Editing a minibinder against an ArpU family transcriptional regulator

The target is an ArpU family transcriptional regulator from Weissella, possibly just one domain of it.

Target sequence: MRLQGGDAVGFLYTKELDEVATRAKVREFFEDDFPRLQQQAHIDYVSIKSPVISGMPGGGHYGNATDDKYSMHTQAKMYLAAINEAFEGLRQPYRHFMELRYYKQLTWEQISDRTPYSERQGQNIINEAFIMFAFAFADTLELRVFK

Starting binder: SEEERAFLYSVLENEATDLIERLIEEGLRDEAQKEQEILNGIANKGRQDEESIEALEELVEAIEEALEQ

The two are predicted to dock like this:
């Protein structure tokens, strides 16, 4: 028996994927977080290698700017490597479209000029790829949304 | 060697991709779609062995012939 919206019966039923919400979360990740990760991974290597030496406290502050940059740089590189690994696991043409859209940052018109797919077909391919990516990336960051 | 096969595979895959784009530029979108489906099938086998390289070589030749029409 299935109960709407609230499976309060405590069964260990598998939850159904909310595809609309999952695609929205993956799209937001690639539109907002992915560019931020790319920027954080490009920080100056010299400034990261300098150890943080703080004998001049600003009163109660922990984690100075150099430590924060190093931690964010390392985290961004870890996320970018995991994203790349998830892309490697995508079947074609889904991998190619995700690369064109988010690594090369092509518009839908540009993609349709370079591939034998219409803009609508390309959008459908990307929407399917979002679901595939969410599952491939789940060990790194949970982008799947369940009903 | 495996490194030489992986390199050749990559070169042929890129060449096929470029030729498919060329088909589109020539207005041969239906042909480009057929060749793209073949390329996708080769890539989705996930192997860079001699058989896959031969399939890519045949694909490249087929696209080159289509462009000469």
């Amino acid at each position: 028996m299935r109960l709407q919206g609230g499976d309060a019966v405590g069964f260990l039923y598998t939850k159904e994927l909310d595809e609309v919400a999952t695609r929205a979360k993956v799209r937001e990740f690639f539109e907002d977080d992915f560019p931020r990760l790319q920027q954080q991974a490009h920080i100056d290597y010299v400034s990261i290698k300098s150890p943080v030496i703080s004998g001049m406290p600003g009163g109660g502050h922990y984690g100075n700017a150099t430590d924060d940059k190093y931690s964010m740089h390392t985290q961004a590189k870890m996320y970018l490597a995991a994203i790349n690994e998830a892309f490697e696991g995508l079947r074609q043409p889904y991998r190619h479209f995700m690369e064109l859209r988010y690594y090369k940052q092509l518009t839908w018109e540009q993609i349709s000029d370079r591939t034998p797919y219409s803009e609508r077909q390309g959008q459908n391919i990307i929407n399917e790829a979002f679901i595939m990516f969410a599952f491939a990336f789940a060990d790194t960051l949970e982008l799947r949304v369940f009903k | 060697s495996e490194e030489e096969r992986a390199f050749l595979y990559s070169v042929l895959e890129n060449e096929a991709t470029d030729l498919i784009e060329r088909l589109i530029e020539e207005g041969l979108r239906d042909e480009a779609q057929k060749e793209q489906e073949i390329l996708n099938g080769i890539a989705n086998k996930g192997r860079q062995d001699e058989e896959s390289i031969e399939a890519l070589e045949e694909l490249v030749e087929a696209i080159e012939e289509a462009l000469e029409q």

Every structure and every effect on binding here is computed, not measured.

The first design is A32Y, in the binder's second helix, where Ala32 only grazes the target's Pro116. The edit is predicted to make it bind much worse, and no reliable bound pose emerges. A tyrosine ring may be too bulky for the space beside the proline. The starting sequence remains the working design.

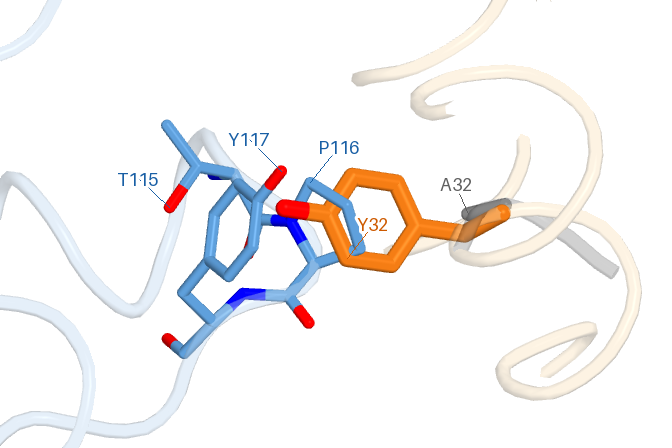
A32Y laid onto the earlier pose near Thr115, Pro116 and Tyr117, with the old side chain gray, the new one orange and target residues blue. Dashes in these pictures mark polar contacts in a single prediction; a bond that most other predictions lack is treated as absent in the text.

Next come E21Y and R29Y together. Glu21, in the binder's first helix, rests against target Arg114, while Arg29, in the second, hydrogen bonds to the target backbone at Ser112 and Thr115. The pair badly impairs predicted binding and is dropped. The complex becomes too uncertain to read contacts from. Tyrosine would struggle to reproduce arginine's fan of hydrogen bond donors, but either edit could be responsible.

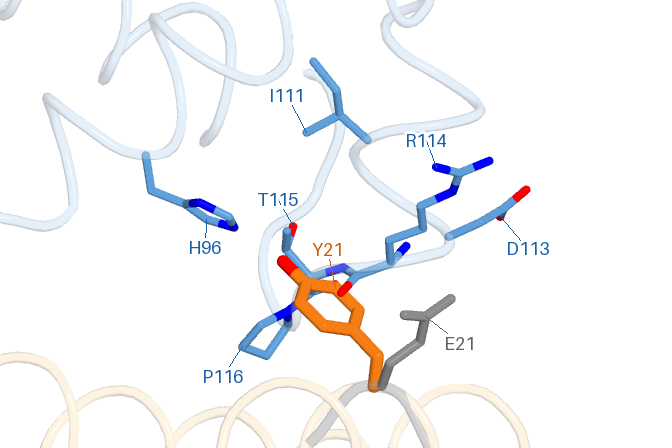
E21Y laid onto the earlier pose, with target residues including His96, Arg114 and Pro116.

I20D and N40S also touch both helices. Binder Ile20 just brushes target Pro116, and Asn40 lies against target Gln92 and hydrogen bonds to Tyr117. The result is a large predicted affinity loss, with no dependable pose, so neither is kept. Serine may be too short to reach the tyrosine, and aspartate puts a charge near a nonpolar ring.

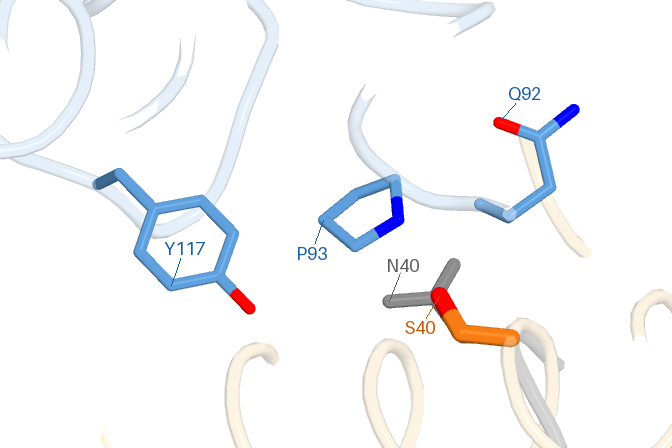
N40S with the target's Gln92, Pro93 and Tyr117.

The following design combines R29M, at the backbone-binding arginine, with Q36I, where the second helix's Gln36 sits against target Pro116 and Tyr117. These make it bind far worse in the prediction and are discarded. The binder's placement is unresolved. Methionine cannot donate arginine's hydrogen bonds, which could be explanation enough, so this says little about isoleucine.

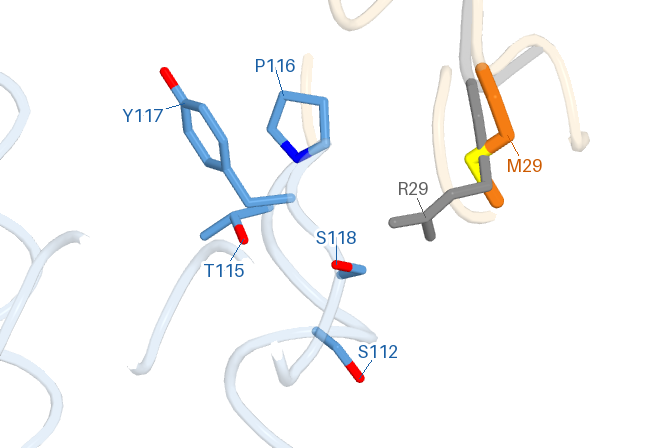
R29M laid onto the earlier pose beside target Ser112 and Thr115 through Ser118.

E21S, A32R and Q36A change the binder residues that meet target Arg114, skim Pro116, and cover Pro116 and Tyr117, respectively. Modelled binding suffers heavily, and the working design stands. There is no trustworthy pose to inspect. Two contacting side chains shrink while a small one grows long and charged, and their effects can't be separated.

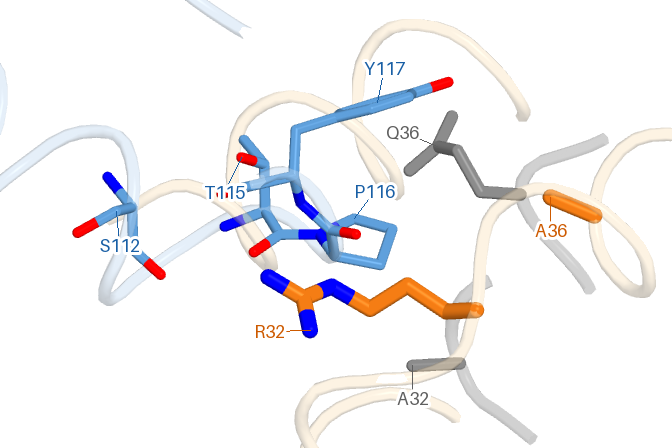
Q36A and A32R laid onto the earlier pose near target Ser112, Thr115, Pro116 and Tyr117.

I20Q alone replaces the first-helix isoleucine at the edge of target Pro116. Predicted affinity falls sharply, and the edit is left behind. No convincing complex forms, which so light a contact hardly explains. Perhaps this position needs a nonpolar side chain to support the binder's own helix packing.

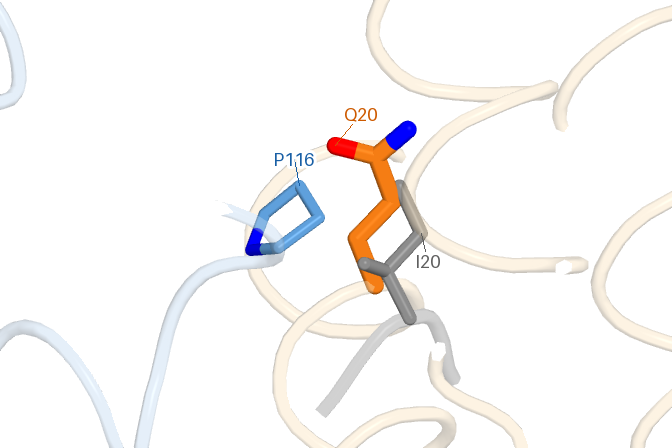
I20Q beside the target's Pro116.

Now take Q33G, A43S and Q48K. In the second helix, Gln33 leans on target Pro116 and Ala43 barely reaches target Gln92, while Gln48 is in a binder loop with no steady target contact. The trio is predicted to make it bind better and becomes the working design. Gly33 only skims Pro116, Ser43 still only skims Gln92, and Lys48 has no lasting contact, but binder Arg29 now packs against Pro116. Removing the glutamine may let the arginine settle closer, though no edit can be credited individually.

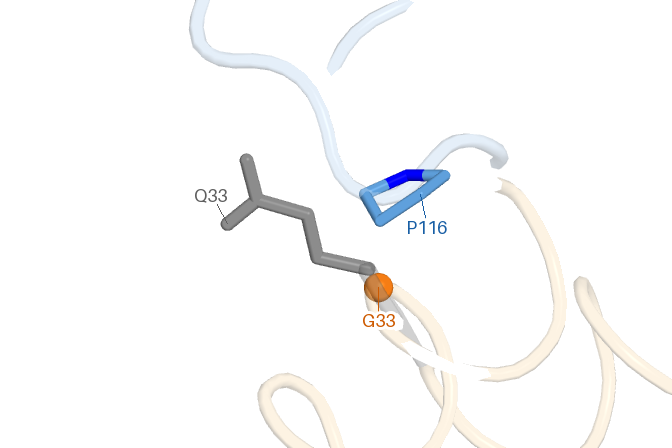
Q33G beside the target's Pro116.

N40Q lengthens the binder amide that touches target Gln92 and hydrogen bonds to Tyr117. It severely weakens computed binding and is not kept. The pose is no longer credible. Since the functional group is unchanged, reach is the likely issue: an extra methylene could carry the amide past its partner, just as serine may fall short.

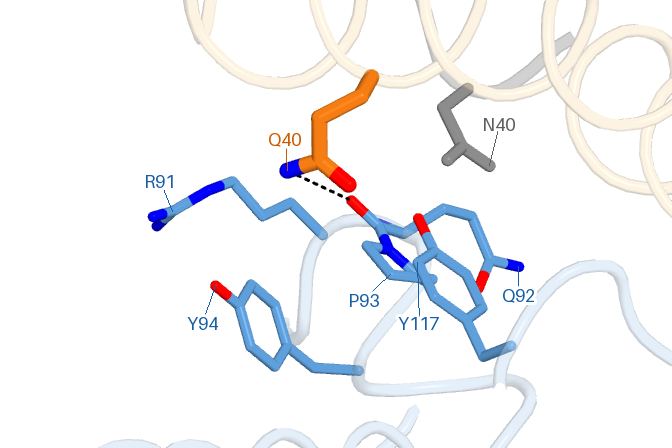
N40Q among target residues Arg91 through Tyr94 and Tyr117.

R29L and Q36V come next. Binder Arg29 now bonds to the target backbone at Ser112, Thr115 and Tyr117 as well as touching Pro116, and Gln36 still covers Pro116 and Tyr117. The prediction is a steep affinity loss, so both are dropped. No clear binding mode survives. Leucine offers the backbone no hydrogen bonds, and beta-branched valine is a poor helix former, so both may contribute.

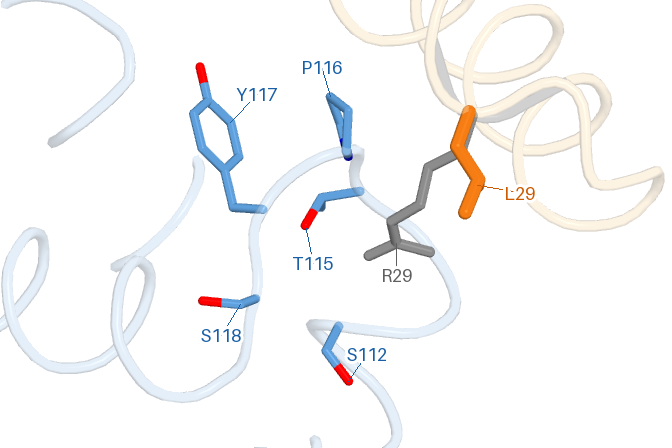
R29L laid onto the earlier pose beside target Ser112 and Thr115 through Ser118.

Another design pairs N14R with Q36F. Asn14, in the binder's first helix, has no consistent target contact, and Gln36 lies on target Pro116 and Tyr117. Together they are expected to make it bind better, and both enter the working design. Arg14 forms a salt bridge with target Glu99, and Phe36 adds target Pro93 and His96 to the glutamine's contacts. Binder Glu13 gains packing and a hydrogen bond with Gln92, and Thr17 meets His96, while Asn44 lets go of Arg91 and Gln92. Either the charge pair or the broader ring packing could explain the gain.

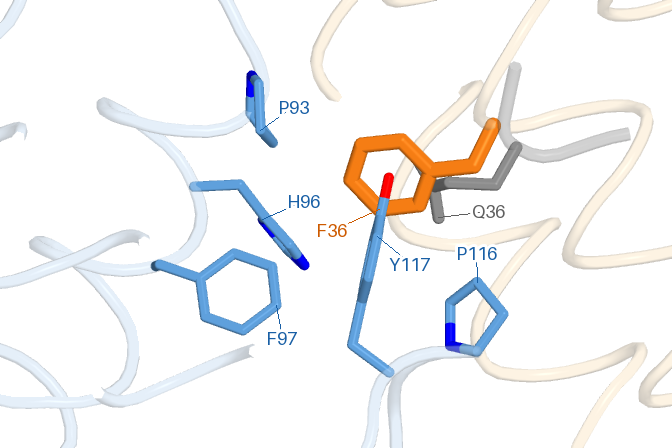
Q36F with the target's Pro93, His96, Phe97, Pro116 and Tyr117.

F36Q then restores glutamine, removing the ring that spans target Pro93, His96, Pro116 and Tyr117. This improves predicted binding and is carried forward. Gln36 touches just Pro116 and Tyr117, and binder Asn44 returns to target Arg91. Binder Glu13 loses its hydrogen bond to Gln92, Leu39 loses contact with Gln92, and Ile24 with Arg114. The contacts don't explain the improvement well, but the comparison is informative. This design differs from the one preceding the pair only by N14R, so that edit earns the credit, probably through its salt bridge. Phenylalanine was tolerated but less favorable than glutamine.

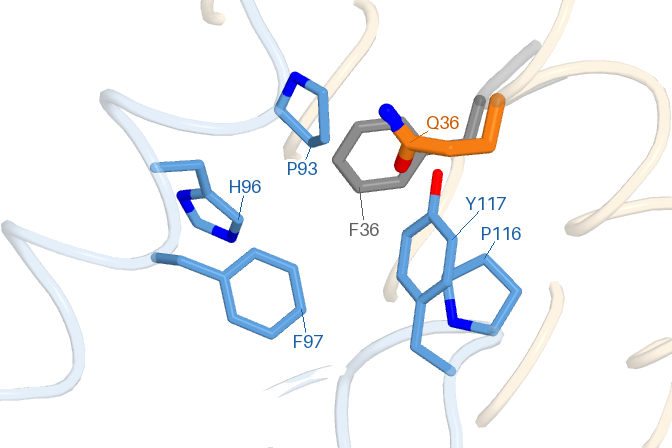
F36Q with the target's Pro93, His96, Phe97, Pro116 and Tyr117.

R29T, E37F and N40T all lie in the binder's second helix. Arg29 holds the target backbone, Glu37 grazes target Tyr117, and Asn40 bonds to Tyr117 while now resting on Pro93. Predicted affinity drops a long way, and none is retained. The model cannot place the binder with confidence. Shortening two hydrogen bonding side chains is the likely cause, leaving the phenylalanine's effect unknown.

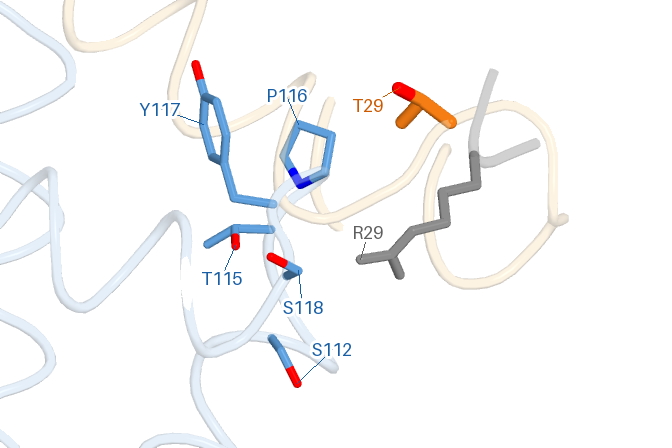
R29T laid onto the earlier pose beside target Ser112 and Thr115 through Ser118.

E21G removes the first-helix side chain lying against target Arg114. It is predicted to make the binder bind much worse and is set aside. A pose persists, with Gly21 scarcely touching Arg114. Binder Glu13 and Ser43 lose contacts with target Gln92, and Asn40 leaves Pro93, although Asn44 picks up packing and a backbone hydrogen bond at Gln92. Glycine probably costs both a favorable acid beside the arginine and some helix stability.

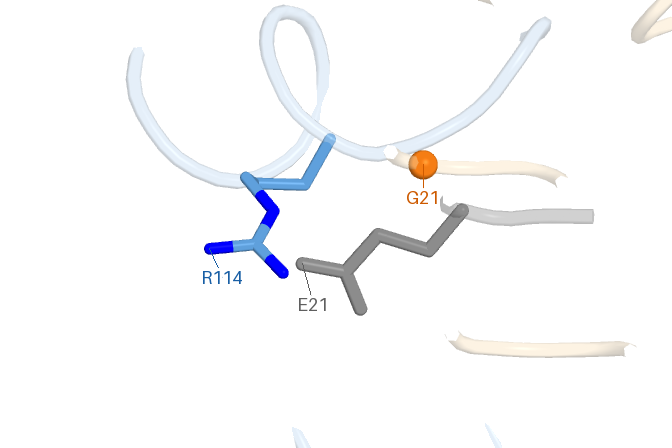
E21G beside the target's Arg114.

I20M swaps the binder isoleucine, by now packed against target Pro116, for a more flexible nonpolar residue. It doesn't appreciably move predicted binding, so Ile20 stays. Met20 makes no steady target contact, suggesting that touching the proline is dispensable. Set beside the glutamine and aspartate designs, this points to nonpolar character as what matters here.

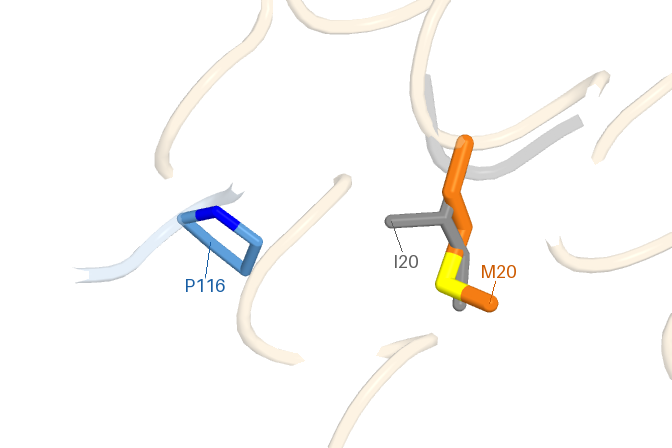
I20M beside the target's Pro116.

E13G and N44D follow. The first helix's Glu13 touches target Gln92 and forms a salt bridge with Arg95, and the second helix's Asn44 packs and hydrogen bonds with target Arg91. The outcome is a large computed affinity loss, and the working design is unchanged. No reliable pose remains. Aspartate might seem suited to an arginine neighbor, whereas glycine deletes a salt bridge and loosens a helix. That makes E13G the likelier cause, though it isn't isolated.

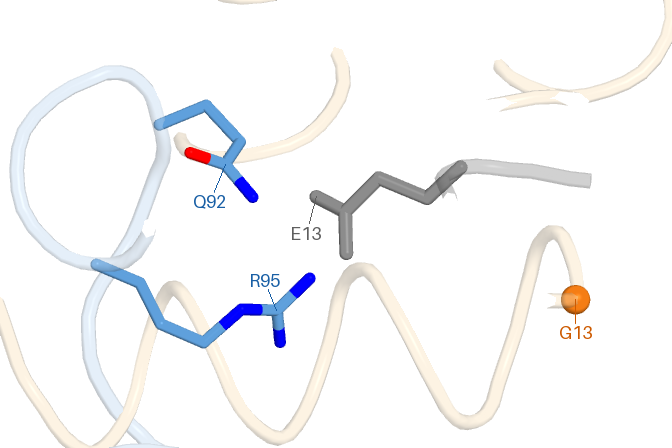
E13G laid onto the earlier pose near target Gln92 and Arg95.

R29E reverses the charge of the binder residue that grips the target backbone at Ser112, Thr115 and Tyr117. The edit is predicted to make it bind far worse and is rejected. The pose is again indeterminate. Backbone carbonyls, especially at a helix end like Ser112, favor donors and positive charge, and glutamate supplies neither. Missing donors would also fit the tyrosine, methionine, leucine and threonine designs, none of which can match arginine's array.

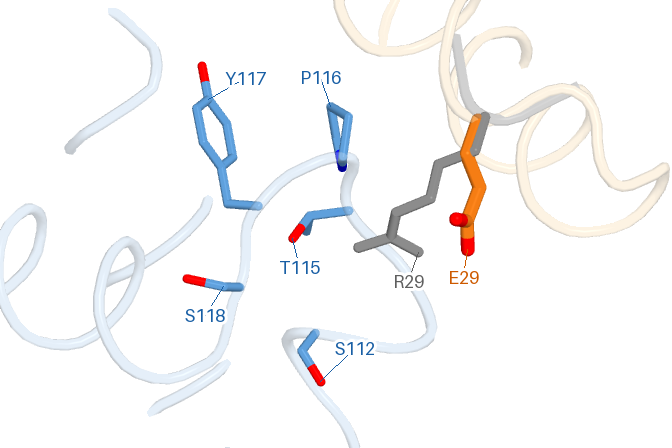
R29E laid onto the earlier pose beside target Ser112 and Thr115 through Ser118.

I24V trims a methyl group from the first-helix residue resting on target Thr115 and Pro116. It improves modelled binding and joins the working design. Val24 keeps both contacts and adds Arg114, while binder Glu21 gains a hydrogen bond to target His96 and Ala32 packs against Pro116. The smaller side chain plausibly lets both helices sit closer to the target.

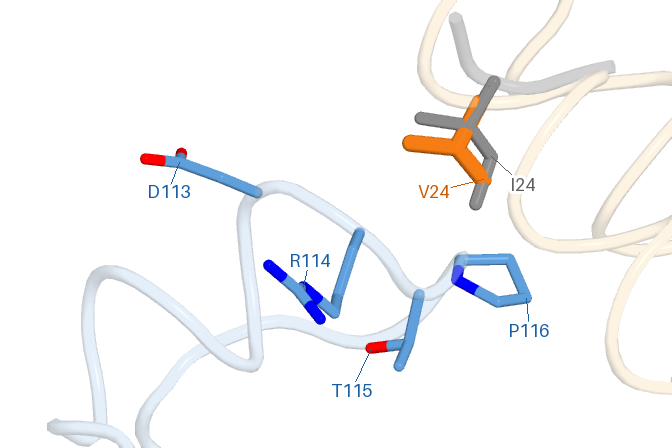
I24V with target residues Asp113, Arg114, Thr115 and Pro116.

That design is the best overall. It carries N14R, I24V, Q33G, A43S and Q48K, has a confidently modelled interface, and is predicted to bind far better than the start.

Final binder: SEEERAFLYSVLEREATDLIERLVEEGLRDEAGKEQEILNGISNKGRKDEESIEALEELVEAIEEALEQ

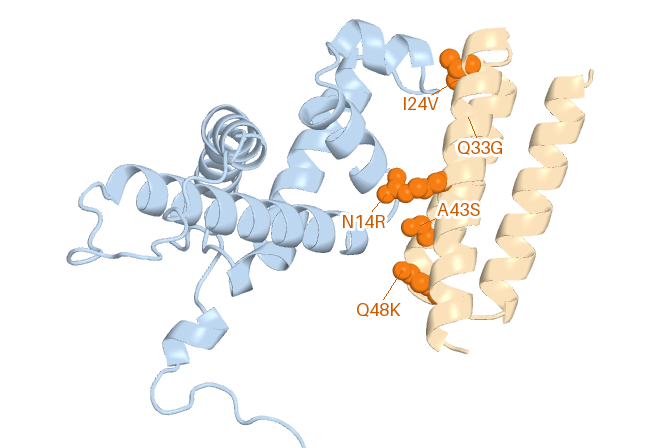
The whole final complex, with the target pale blue, the binder pale orange and side chains that differ from the start as orange spheres.

For this target, the predictions favor a close fit around its Arg114 to Tyr117 stretch, anchored by hydrogen bonds. On the binder, that means arginine at 29 for the target backbone and asparagine at 40 for Tyr117. Around Pro116 they favor compact Val24 and Ala32, a nonpolar residue at 20, and glutamine over phenylalanine at 36. Gly33 fits too, though it was only tried alongside other edits.

They also favor complementary charges along the binder's first helix: Arg14 for target Glu99, Glu21 for Arg114 and His96, and, less directly tested, Glu13 for Arg95. Binder Ser43 and Asn44 add hydrogen bonds to the target's Gln92 backbone and Arg91, with their individual value unsettled. What the predictions discourage is replacing Arg29, changing the reach of Asn40, adding bulk at 32, making 20 polar, or swapping the first helix's contacting glutamates for glycine.